User: The target is 4-phosphopantetheinyl transferase from Neisseria.

Target sequence: MPDDKTVLQCRLADASAAAAYRESCLDDADRARLLRAPELAGRTDWRVSRFLKQQGGKICSLSHSKGRAAVLVCGGGTVCGVDIETIRPRNFQALAEWVCSPEEWVFLARSGWQAEAFYRLWCIKEALLKACGLGFPQDMAKVGYLTDGSAVYGLRADGGTGWHAVSAIWCGDAVVACVWRGAAELDWQYCGTDAVRTVCHIERIGGKEV

Starting minibinder: MDPLLRMFEDRPSEVTDELLDDLVDLYLSSGPFEGIEFFSEEEEERFYSERAEYYREEFEEMRRERR

Predicted structure:
């Protein structure tokens, strides 16, 4: 019987997963890279990201921030992207004038310029740029929320309708966002040696054109 | 040519040092630079600080030209 749905897996690992890294599990390309640059074996970002890659499946997108990594795995050629960012205080109002649409700026203003709200939008924009092969800064305002400034009705991205997003808080200070086009379910997978830390405050956006 | 400097070129007087620092930090941590693999933490810090200094100097020159 054909499977009537696609599952995307978002694998998350923090710095403690660096201890689970094994050089014997590297693919040929990564082994060659390590031979050229042996110091990589001691770097947390290398160890965590290669550990996540080695959990199997076809990887479509990867992101890391401050020793934490997110990998998005798809089995069906789904257009998708992932971004993880560590929340930091910034002048969000000034930033949004340069990287957001006018409607997104109004939306963030109504949130009271909360860091979480800015970083959810930022991570979604970065994930969309990755999924669409676009780039910051020139394309940052072109993707993101489909919004009138009060409510979010969907996503603005290349290819029109059918985009989905999930954003969530992880470890109290990280925002993770996954975006994809078409029908799929997102599953979270947590990888590491410490107590499992699950995402919270999960927000979902479905694709519509207005 | 540089996309970040192009972002500022029409309105350089509206960019404060704080905003520039934030935009440079976000730019250097974004997707195009996320895949760069450094041999050491010292090399990584030097790369980011040298790039940040470059943007700061180029932006100051842009501001002077508009006066």
């Amino acid at each position: 019987m054909p499977d009537d749905k696609t599952v995307l897996q978002c694998r998350l690992a923090d710095a403690s997963a660096a201890a689970a890294y094994r050089e014997s599990c590297l693919d040929d390309a990564d082994r060659a890279r390590l031979l050229r640059a042996p110091e990589l074996a001691g770097r947390t970002d290398w160890r965590v990201s290669r550990f996540l890659k080695q959990q199997g499946g076809k990887i479509c997108s990867l992101s890391h921030s401050k020793g934490r990594a997110a990998v998005l795995v798809c089995g069906g050629g789904t257009v998708c992207g992932v971004d993880i960012e560590t929340i930091r205080p910034r002048n969000f109002q000034a930033l949004a004038e340069w990287v957001c649409s006018p409607e997104e700026w109004v939306f963030l203003a109504r949130s009271g310029w909360q860091a979480e709200a800015f970083y959810r939008l930022w991570c979604i924009k970065e994930a969309l740029l990755k999924a669409c092969g676009l780039g910051f800064p020139q394309d940052m305002a072109k993707v993101g929320y489909l919004t009138d400034g009060s409510a979010v009705y969907g996503l603005r991205a290349d290819g029109g309708t059918g985009w989905h997003a999930v954003s969530a808080i992880w470890c109290g200070d990280a925002v993770v966002a996954c975006v994809w086009r078409g029908a799929a379910e997102l599953d979270w997978q947590y990888c590491g040696t410490d107590a499992v830390r699950t995402v919270c405050h999960i927000e979902r956006i479905g694709g519509k054109e207005v | 040519m540089d996309p970040l400097l192009r972002m500022f070129e029409d309105r350089p007087s509206e960019v404060t040092d704080e905003l520039l620092d934030d935009l440079v930090d976000l730019y250097l941590s974004s997707g195009p630079f996320e895949g760069i693999e450094f041999f050491s933490e010292e090399e990584e810090e030097r790369f980011y600080s040298e790039r940040a200094e470059y943007y700061r100097e180029e932006f100051e020159e842009m501001r002077r030209e508009r006066r």

All structures and binding outcomes here are computer predictions, not measurements.

The first round makes D22A, L23P and Y27I in the binder. D22 forms a salt bridge with target R90, L23 touches target L95, and Y27 lies against target F136 and P137. Say whether this hurts or helps predicted binding.

Reply: It hurts badly, and the variant cannot be placed reliably on the target. Proline probably disrupts the binder's second helix, while the other replacements remove a charge and an aromatic ring. The starting design remains the running best.

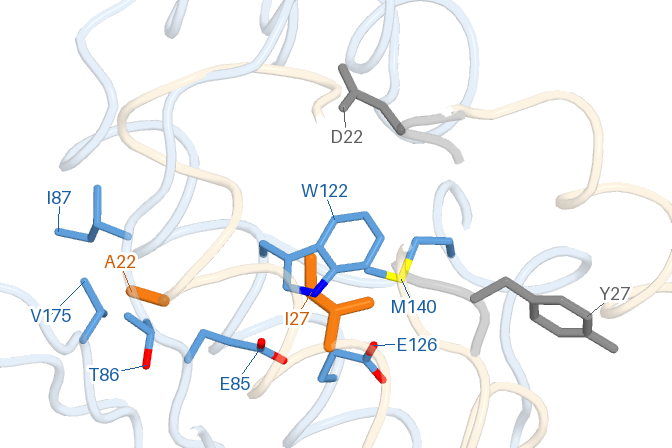
D22A and Y27I are laid onto the earlier pose near target E85, W122 and E126, with old side chains gray, new ones orange and target residues blue. In every panel, a dashed line is a polar contact in that particular model; some don't hold up in repeat predictions, and the text doesn't count them.

User: Next come M7F, L26F, S29K and F39A. M7 touches target W98 and P137, L26 meets target R90, L95 and W122, F39 meets target A37 and E39, and S29 has no steady partner. Does predicted binding get worse or better?

Reply: Better, most likely, and this becomes the running best. F7 adds target Q138, while F26 exchanges target L95 for Y119 and F136. K29 stays free and A39 only grazes the target. The two new rings plausibly fill the hydrophobic surface more fully, though no replacement can be credited alone.

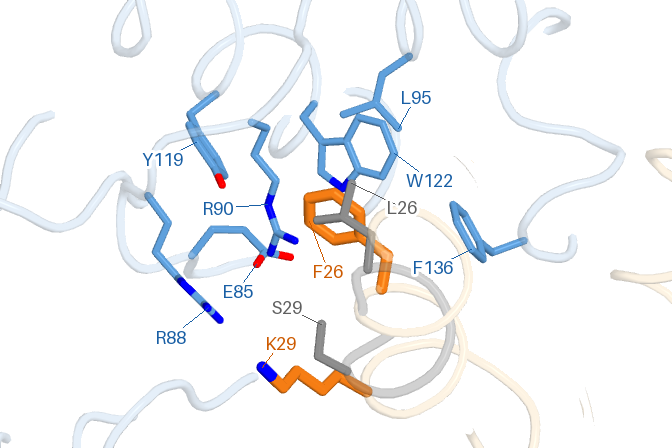
L26F and S29K are shown with target R90, L95, Y119, W122 and F136.

User: State how D22Y, K29Q and E34M alter the interaction. D22 and E34 form salt bridges with target R90 and K130, respectively, and K29 makes no lasting contact.

Reply: The predicted interaction is greatly diminished, so these are dropped. Y22 rests against target R90, N91 and L95, M34 lies against target K130, and Q29 is unengaged. Both salt bridges are gone, and neutral packing may be a poor substitute for at least one.

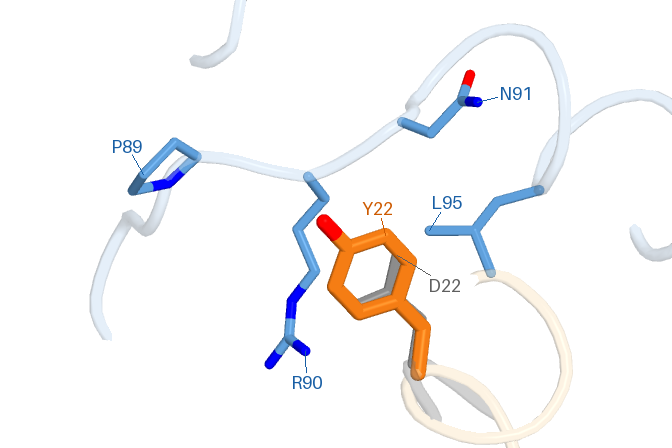
D22Y is shown with target R90, N91 and L95.

User: Do L19V, S30Y, S40D and E44V hurt or help? L19 touches target A94, L95 and W98, and S30 hydrogen-bonds to target E126. S40 brushes target R43, with which E44 forms a salt bridge.

Reply: They hurt predicted binding, and the running best stands. Y30 gains hydrogen bonds to target D83 and E85, but the shorter V19 loses target L95, and D40 and V44 only skim R43. The lost packing and charge pair may outweigh the new bonds.

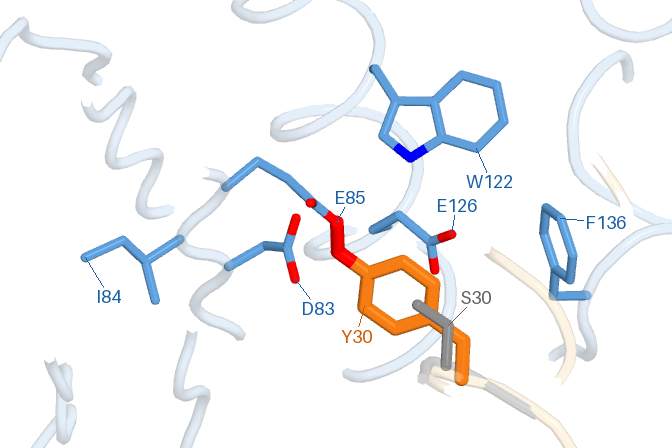
S30Y is shown with target D83, E85, E126 and F136.

User: Is binding worse or better with P3W, L4Y, F8V and L19W? P3 and L4 lightly touch target P137, while F8 and L19 both lean on target W98.

Reply: Far worse, by prediction, so none is kept. No dependable binding arrangement emerges. Shrinking one side chain beside W98 while enlarging another could spoil the fit around that ring, but there are no contacts to confirm it.

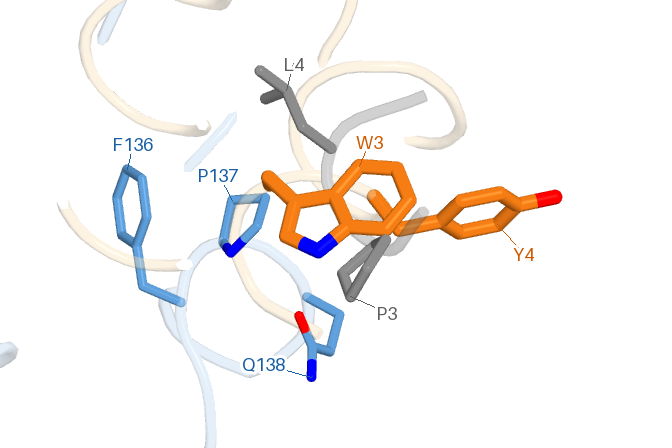
L4Y and P3W are laid onto the earlier pose beside target F136, P137 and Q138.

User: State how L23F, F33Y and A39P change the interaction. L23, on the second helix, touches only target L95. In the following loop, F33 has no steady partner and A39 grazes target E39, L40 and R43.

Reply: The predicted interaction is enhanced, and all three carry forward into the running best. F23 spans target L95, W98, V99, F136 and P137. P39 settles against target E39, and Y33 stays unengaged. The likeliest contributor is F23, whose ring links a hydrophobic helix face to a loop that leucine did not reach, although this round does not isolate it.

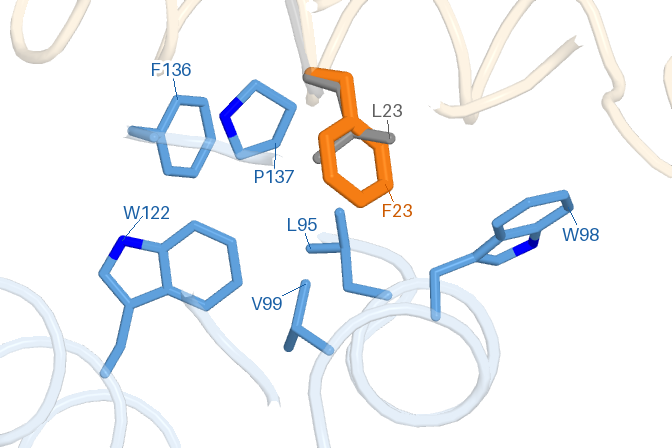
L23F is shown among target L95, W98, V99, F136 and P137.

User: Say whether F7S, F8D, D25E and F38Y hurt or help. F7 and F8 cover target W98, D25 pairs with target R88 and R90, and the backbone of F38 hydrogen-bonds to target R43.

Reply: They hurt predicted binding severely and are discarded. The binder shifts, with S7 and D8 holding nothing steadily. E25 keeps both salt bridges and Y38 meets target L40. That points toward the first helix, where small polar groups probably cannot replace two rings against tryptophan.

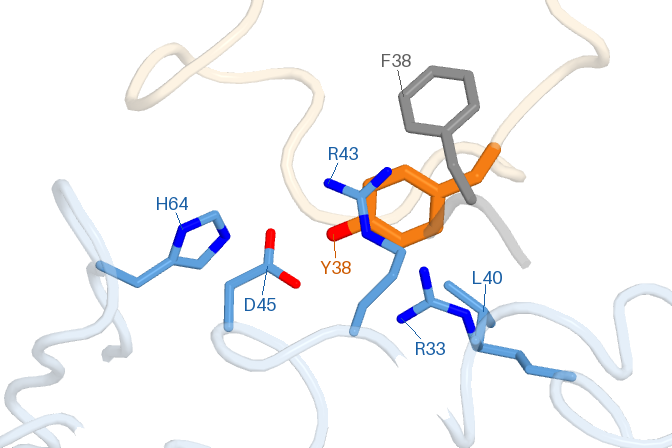
F38Y is shown with target R33, L40 and R43.

User: Can you tell me whether binding gets worse or better with R6A, T16S and R66A? None of the old residues has a steady target contact.

Reply: Most likely neither, as predicted binding is about the same. The new residues also stay off the target, which probably explains it. The running best is unchanged.

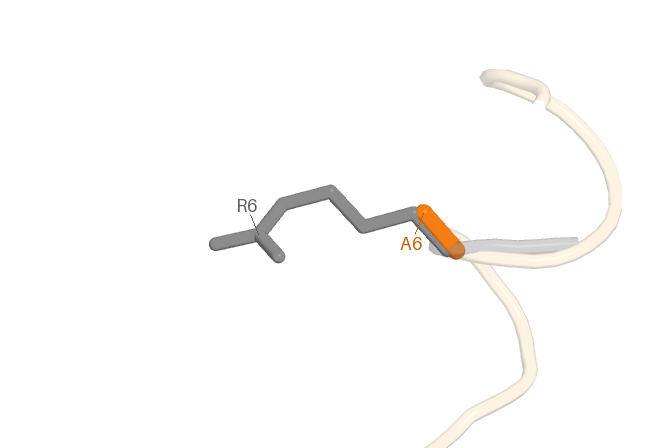
R6A is shown with no target residue close enough to draw.

User: How do D21E, Y55F, E57R and R66A alter the interaction? These binder positions also lack regular partners on the target.

Reply: They leave the predicted interaction essentially unaltered and are not adopted. None gains a partner. Binder S30 and P39 lose their packing against target F136 and E39, respectively, suggesting that those contacts contribute little.

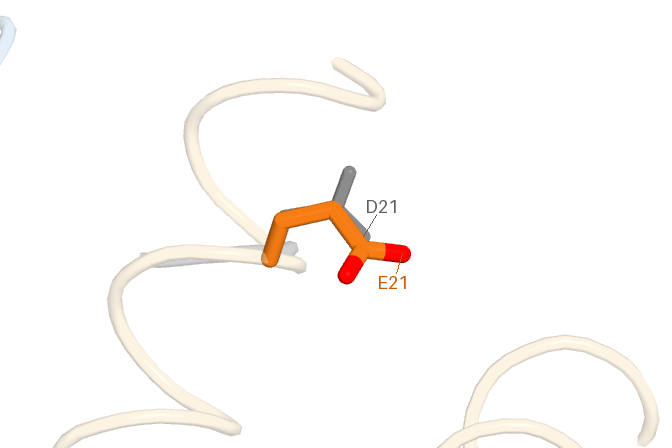
D21E is shown with no target residue within drawing range.

User: This round makes F7L, F23R, F26M and E34Q. F7 and F23 share target W98 and P137, F26 meets target R90, Y119, W122 and F136, and E34 pairs with target K130. Does it hurt or help?

Reply: It is predicted to hurt greatly, leaving no trustworthy placement, so the running best stays. Three rings disappear together, and R23 would bring a positive charge onto a hydrophobic patch. Either could plausibly undo the fit.

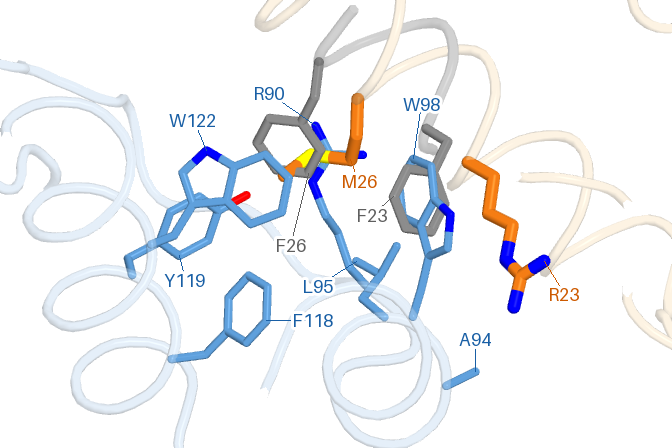
F26M and F23R are shown with target R90, L95, W98 and W122.

User: Does binding get worse or better with P3V, D22Q, F26V and S30K? P3 skims target P137 and Q138, D22 pairs with target R90, F26 sits against target Y119 and W122, and S30 bonds to target E126.

Reply: Much worse, the prediction says, and the variant is set aside. Its position is too uncertain to read contacts. Valine probably lacks the reach of F26 and suits a helix less well, while glutamine cannot preserve the salt bridge.

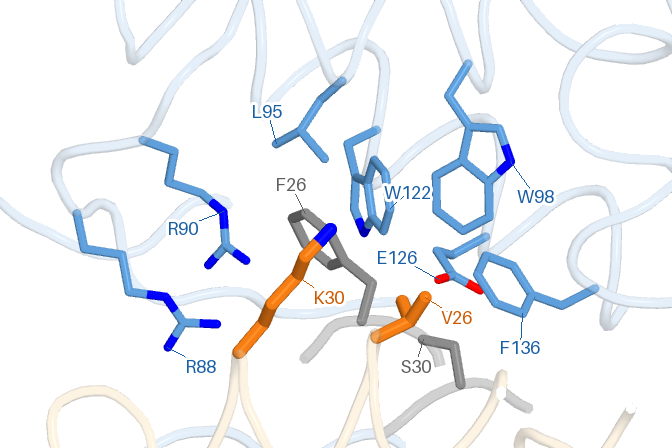
F26V and S30K are shown with target R90, W122, E126 and F136.

User: State the effect of F23L, F26L and P39D on the interaction. Between them, the two rings touch target R90, L95, W98, V99, Y119, W122, F136 and P137. Binder P39 touches target E39.

Reply: The modelled interaction is diminished, so the running best holds. L23 reaches only target L95, and L26 only target R90, L95 and W122. D39 gains a salt bridge with target R33, apparently without making up the loss. Leucine seems to offer suitable chemistry here but less coverage than phenylalanine.

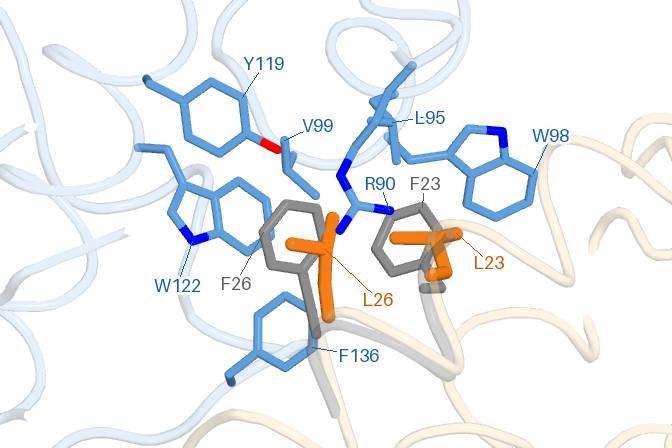
F26L and F23L are shown with target L95, W98, Y119, W122 and F136.

User: Say whether F7D, K29L and P39R hurt or help. F7 lies against target W98, P137 and Q138, K29 is free, and P39 rests on target E39.

Reply: They hurt predicted binding heavily and are left behind. D7 merely brushes target W105, L29 brushes target R88, and R39 finds no partner. The binder moves, with its first helix now meeting target V106 and R110. A carboxylate in place of F7 may favor that move by being costly to bury against W98.

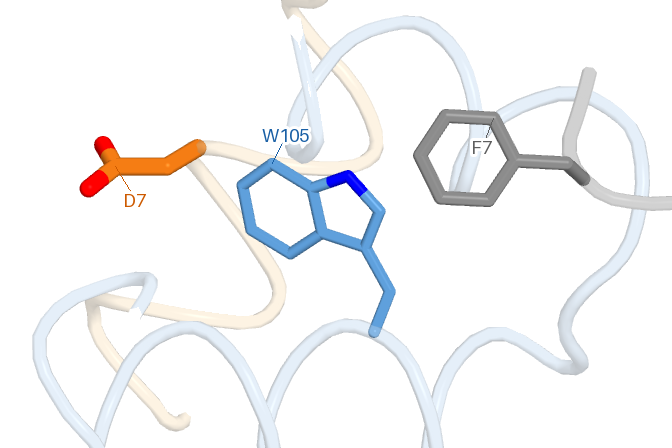
F7D is shown near target W105, with the old binder laid onto the new pose.

User: Is binding worse or better with G35F, E37G and R63K? G35 and R63 have no stable contacts. Binder E37 forms salt bridges with target R33 and R50 and touches target L40 and W46.

Reply: Worse is the prediction, so the running best remains. F35 gains target R33, L40, D45, W46 and H64, but G37 hardly reaches the target and K63 stays free. Losing both salt bridges may cost more than the ring supplies, and moving a glycine could also reshape the loop.

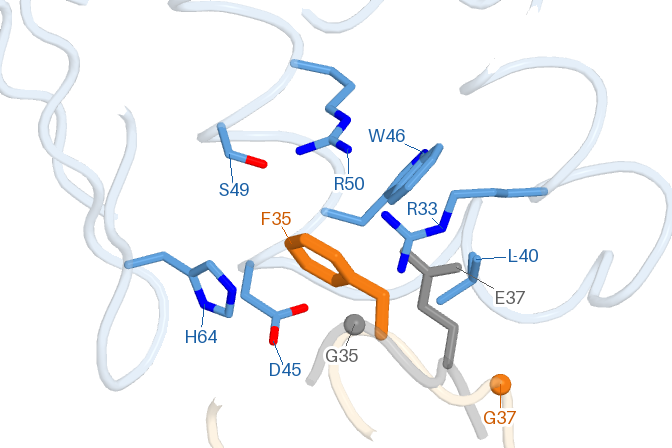
G35F and E37G are shown with target R33, L40, W46 and R50, with the old binder laid onto the new pose.

User: How do R11V, F23Y, Y27F and P39N alter the interaction? R11 and F23 touch target W98, F23 and Y27 share target F136 and P137, and P39 meets target E39.

Reply: The computed interaction is sharply diminished, with no credible docked arrangement, and nothing carries forward. A hydroxyl at binder position 23 might be hard to bury, but the four replacements cannot be separated.

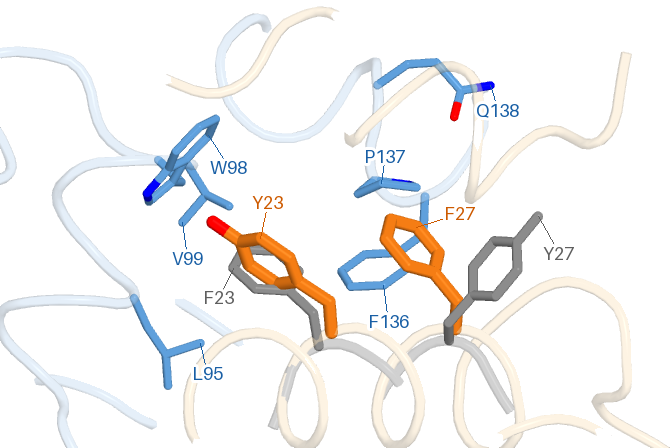
F23Y and Y27F are laid onto the earlier pose near target W98, V99, F136 and P137.

User: Do P3Q, E34A and S40N hurt or help? P3 grazes target P137 and Q138, E34 pairs with target K130, and the backbone of S40 bonds to target R43.

Reply: Neither, by prediction, and the running best is retained. Q3 rests against target Q138, while N40 keeps the backbone bond and adds a hydrogen bond to target E39. A34 loses the salt bridge, so that pair is probably either dispensable or offset by these gains.

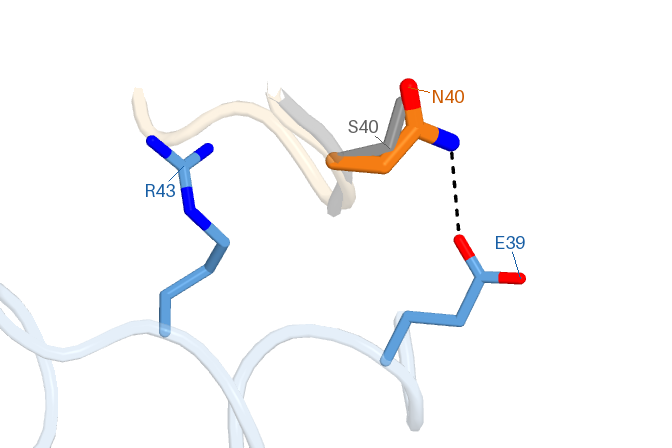
S40N is shown with target E39 and R43.

User: Can you tell me whether L4N, D25S, F26Y and E37N make binding worse or better? L4 touches target P137, and F26 meets target Y119, W122 and F136. D25 pairs with target R88 and R90, and E37 with target R33 and R50.

Reply: Far worse, most likely, with no reliable complex predicted, so they are dropped. Removing acids that serve four arginines is a plausible cause, and the hydroxyl of Y26 may also fit poorly.

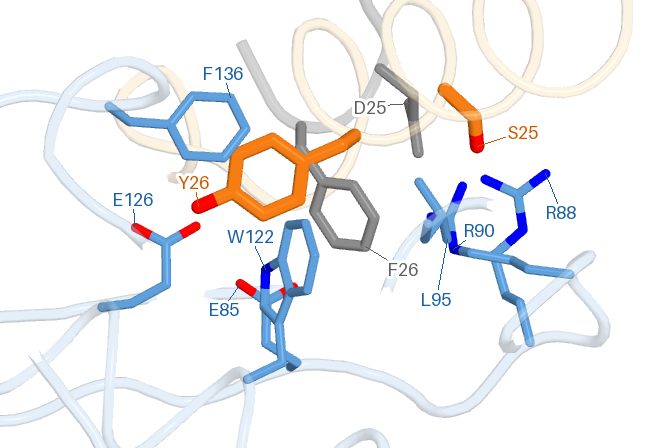
F26Y and D25S are laid onto the earlier pose near target R88, R90, W122 and F136.

User: State how L4F, E18R and G31M alter the interaction. L4 rests on target P137, E18 skims target N91, and G31 skims target F136.

Reply: They leave the predicted interaction about the same and are not kept. F4 still touches only P137, R18 brushes target R90 and N91, and M31 has no steady partner. Extra bulk at these edges seems to find little more to hold.

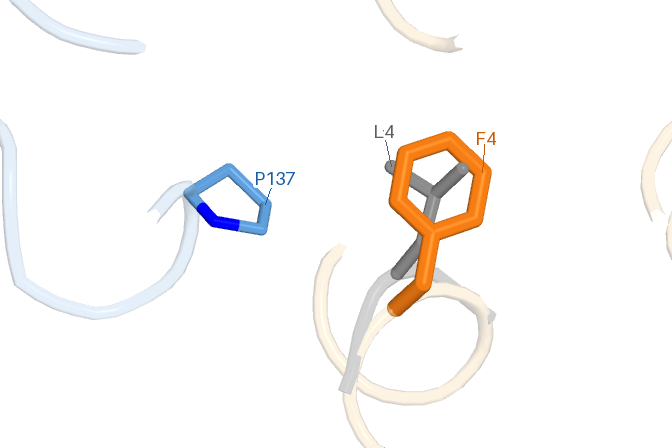
L4F is shown beside target P137.

User: Which design is best overall, and what does this target want from a binder?

Reply: The best combines M7F, L26F, S29K and F39A with the later L23F, F33Y and A39P. It is predicted to bind far better than the start, with a confidently modelled interface.

Final sequence: MDPLLRFFEDRPSEVTDELLDDFVDFYLKSGPYEGIEFPSEEEEERFYSERAEYYREEFEEMRRERR

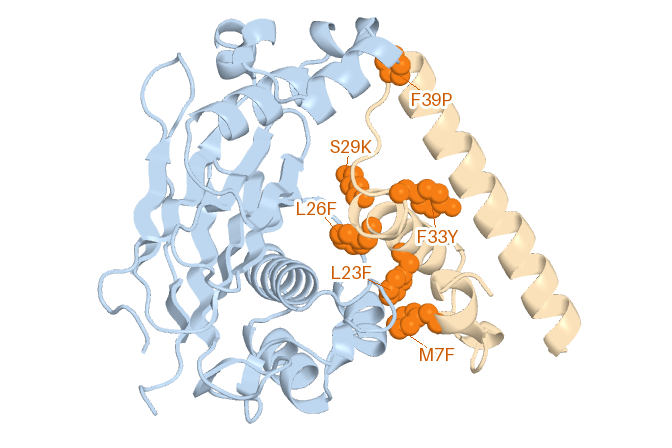
The final complex is shown with the target pale blue, the binder pale orange and side chains that differ from the start as orange spheres.

The predictions favor an aromatic center, with phenylalanine at binder positions 7, 23 and 26 covering target L95, W98, V99, Y119, W122, F136 and P137. Binder F8, L19 and Y27 complete that surface. Because replacements come in groups, each residue's share is an inference.

Around the center, they favor acids facing arginines: binder D22 at target R90, D25 at target R88 and R90, and E37 at target R33 and R50. Binder E44 may help at target R43, while E34 and several positions off the interface appear more forgiving.

They disfavor variants that put proline in the second helix, shrink the central rings, add charge or hydroxyl groups at those positions, or give up the arginine salt bridges, even where new contacts form elsewhere.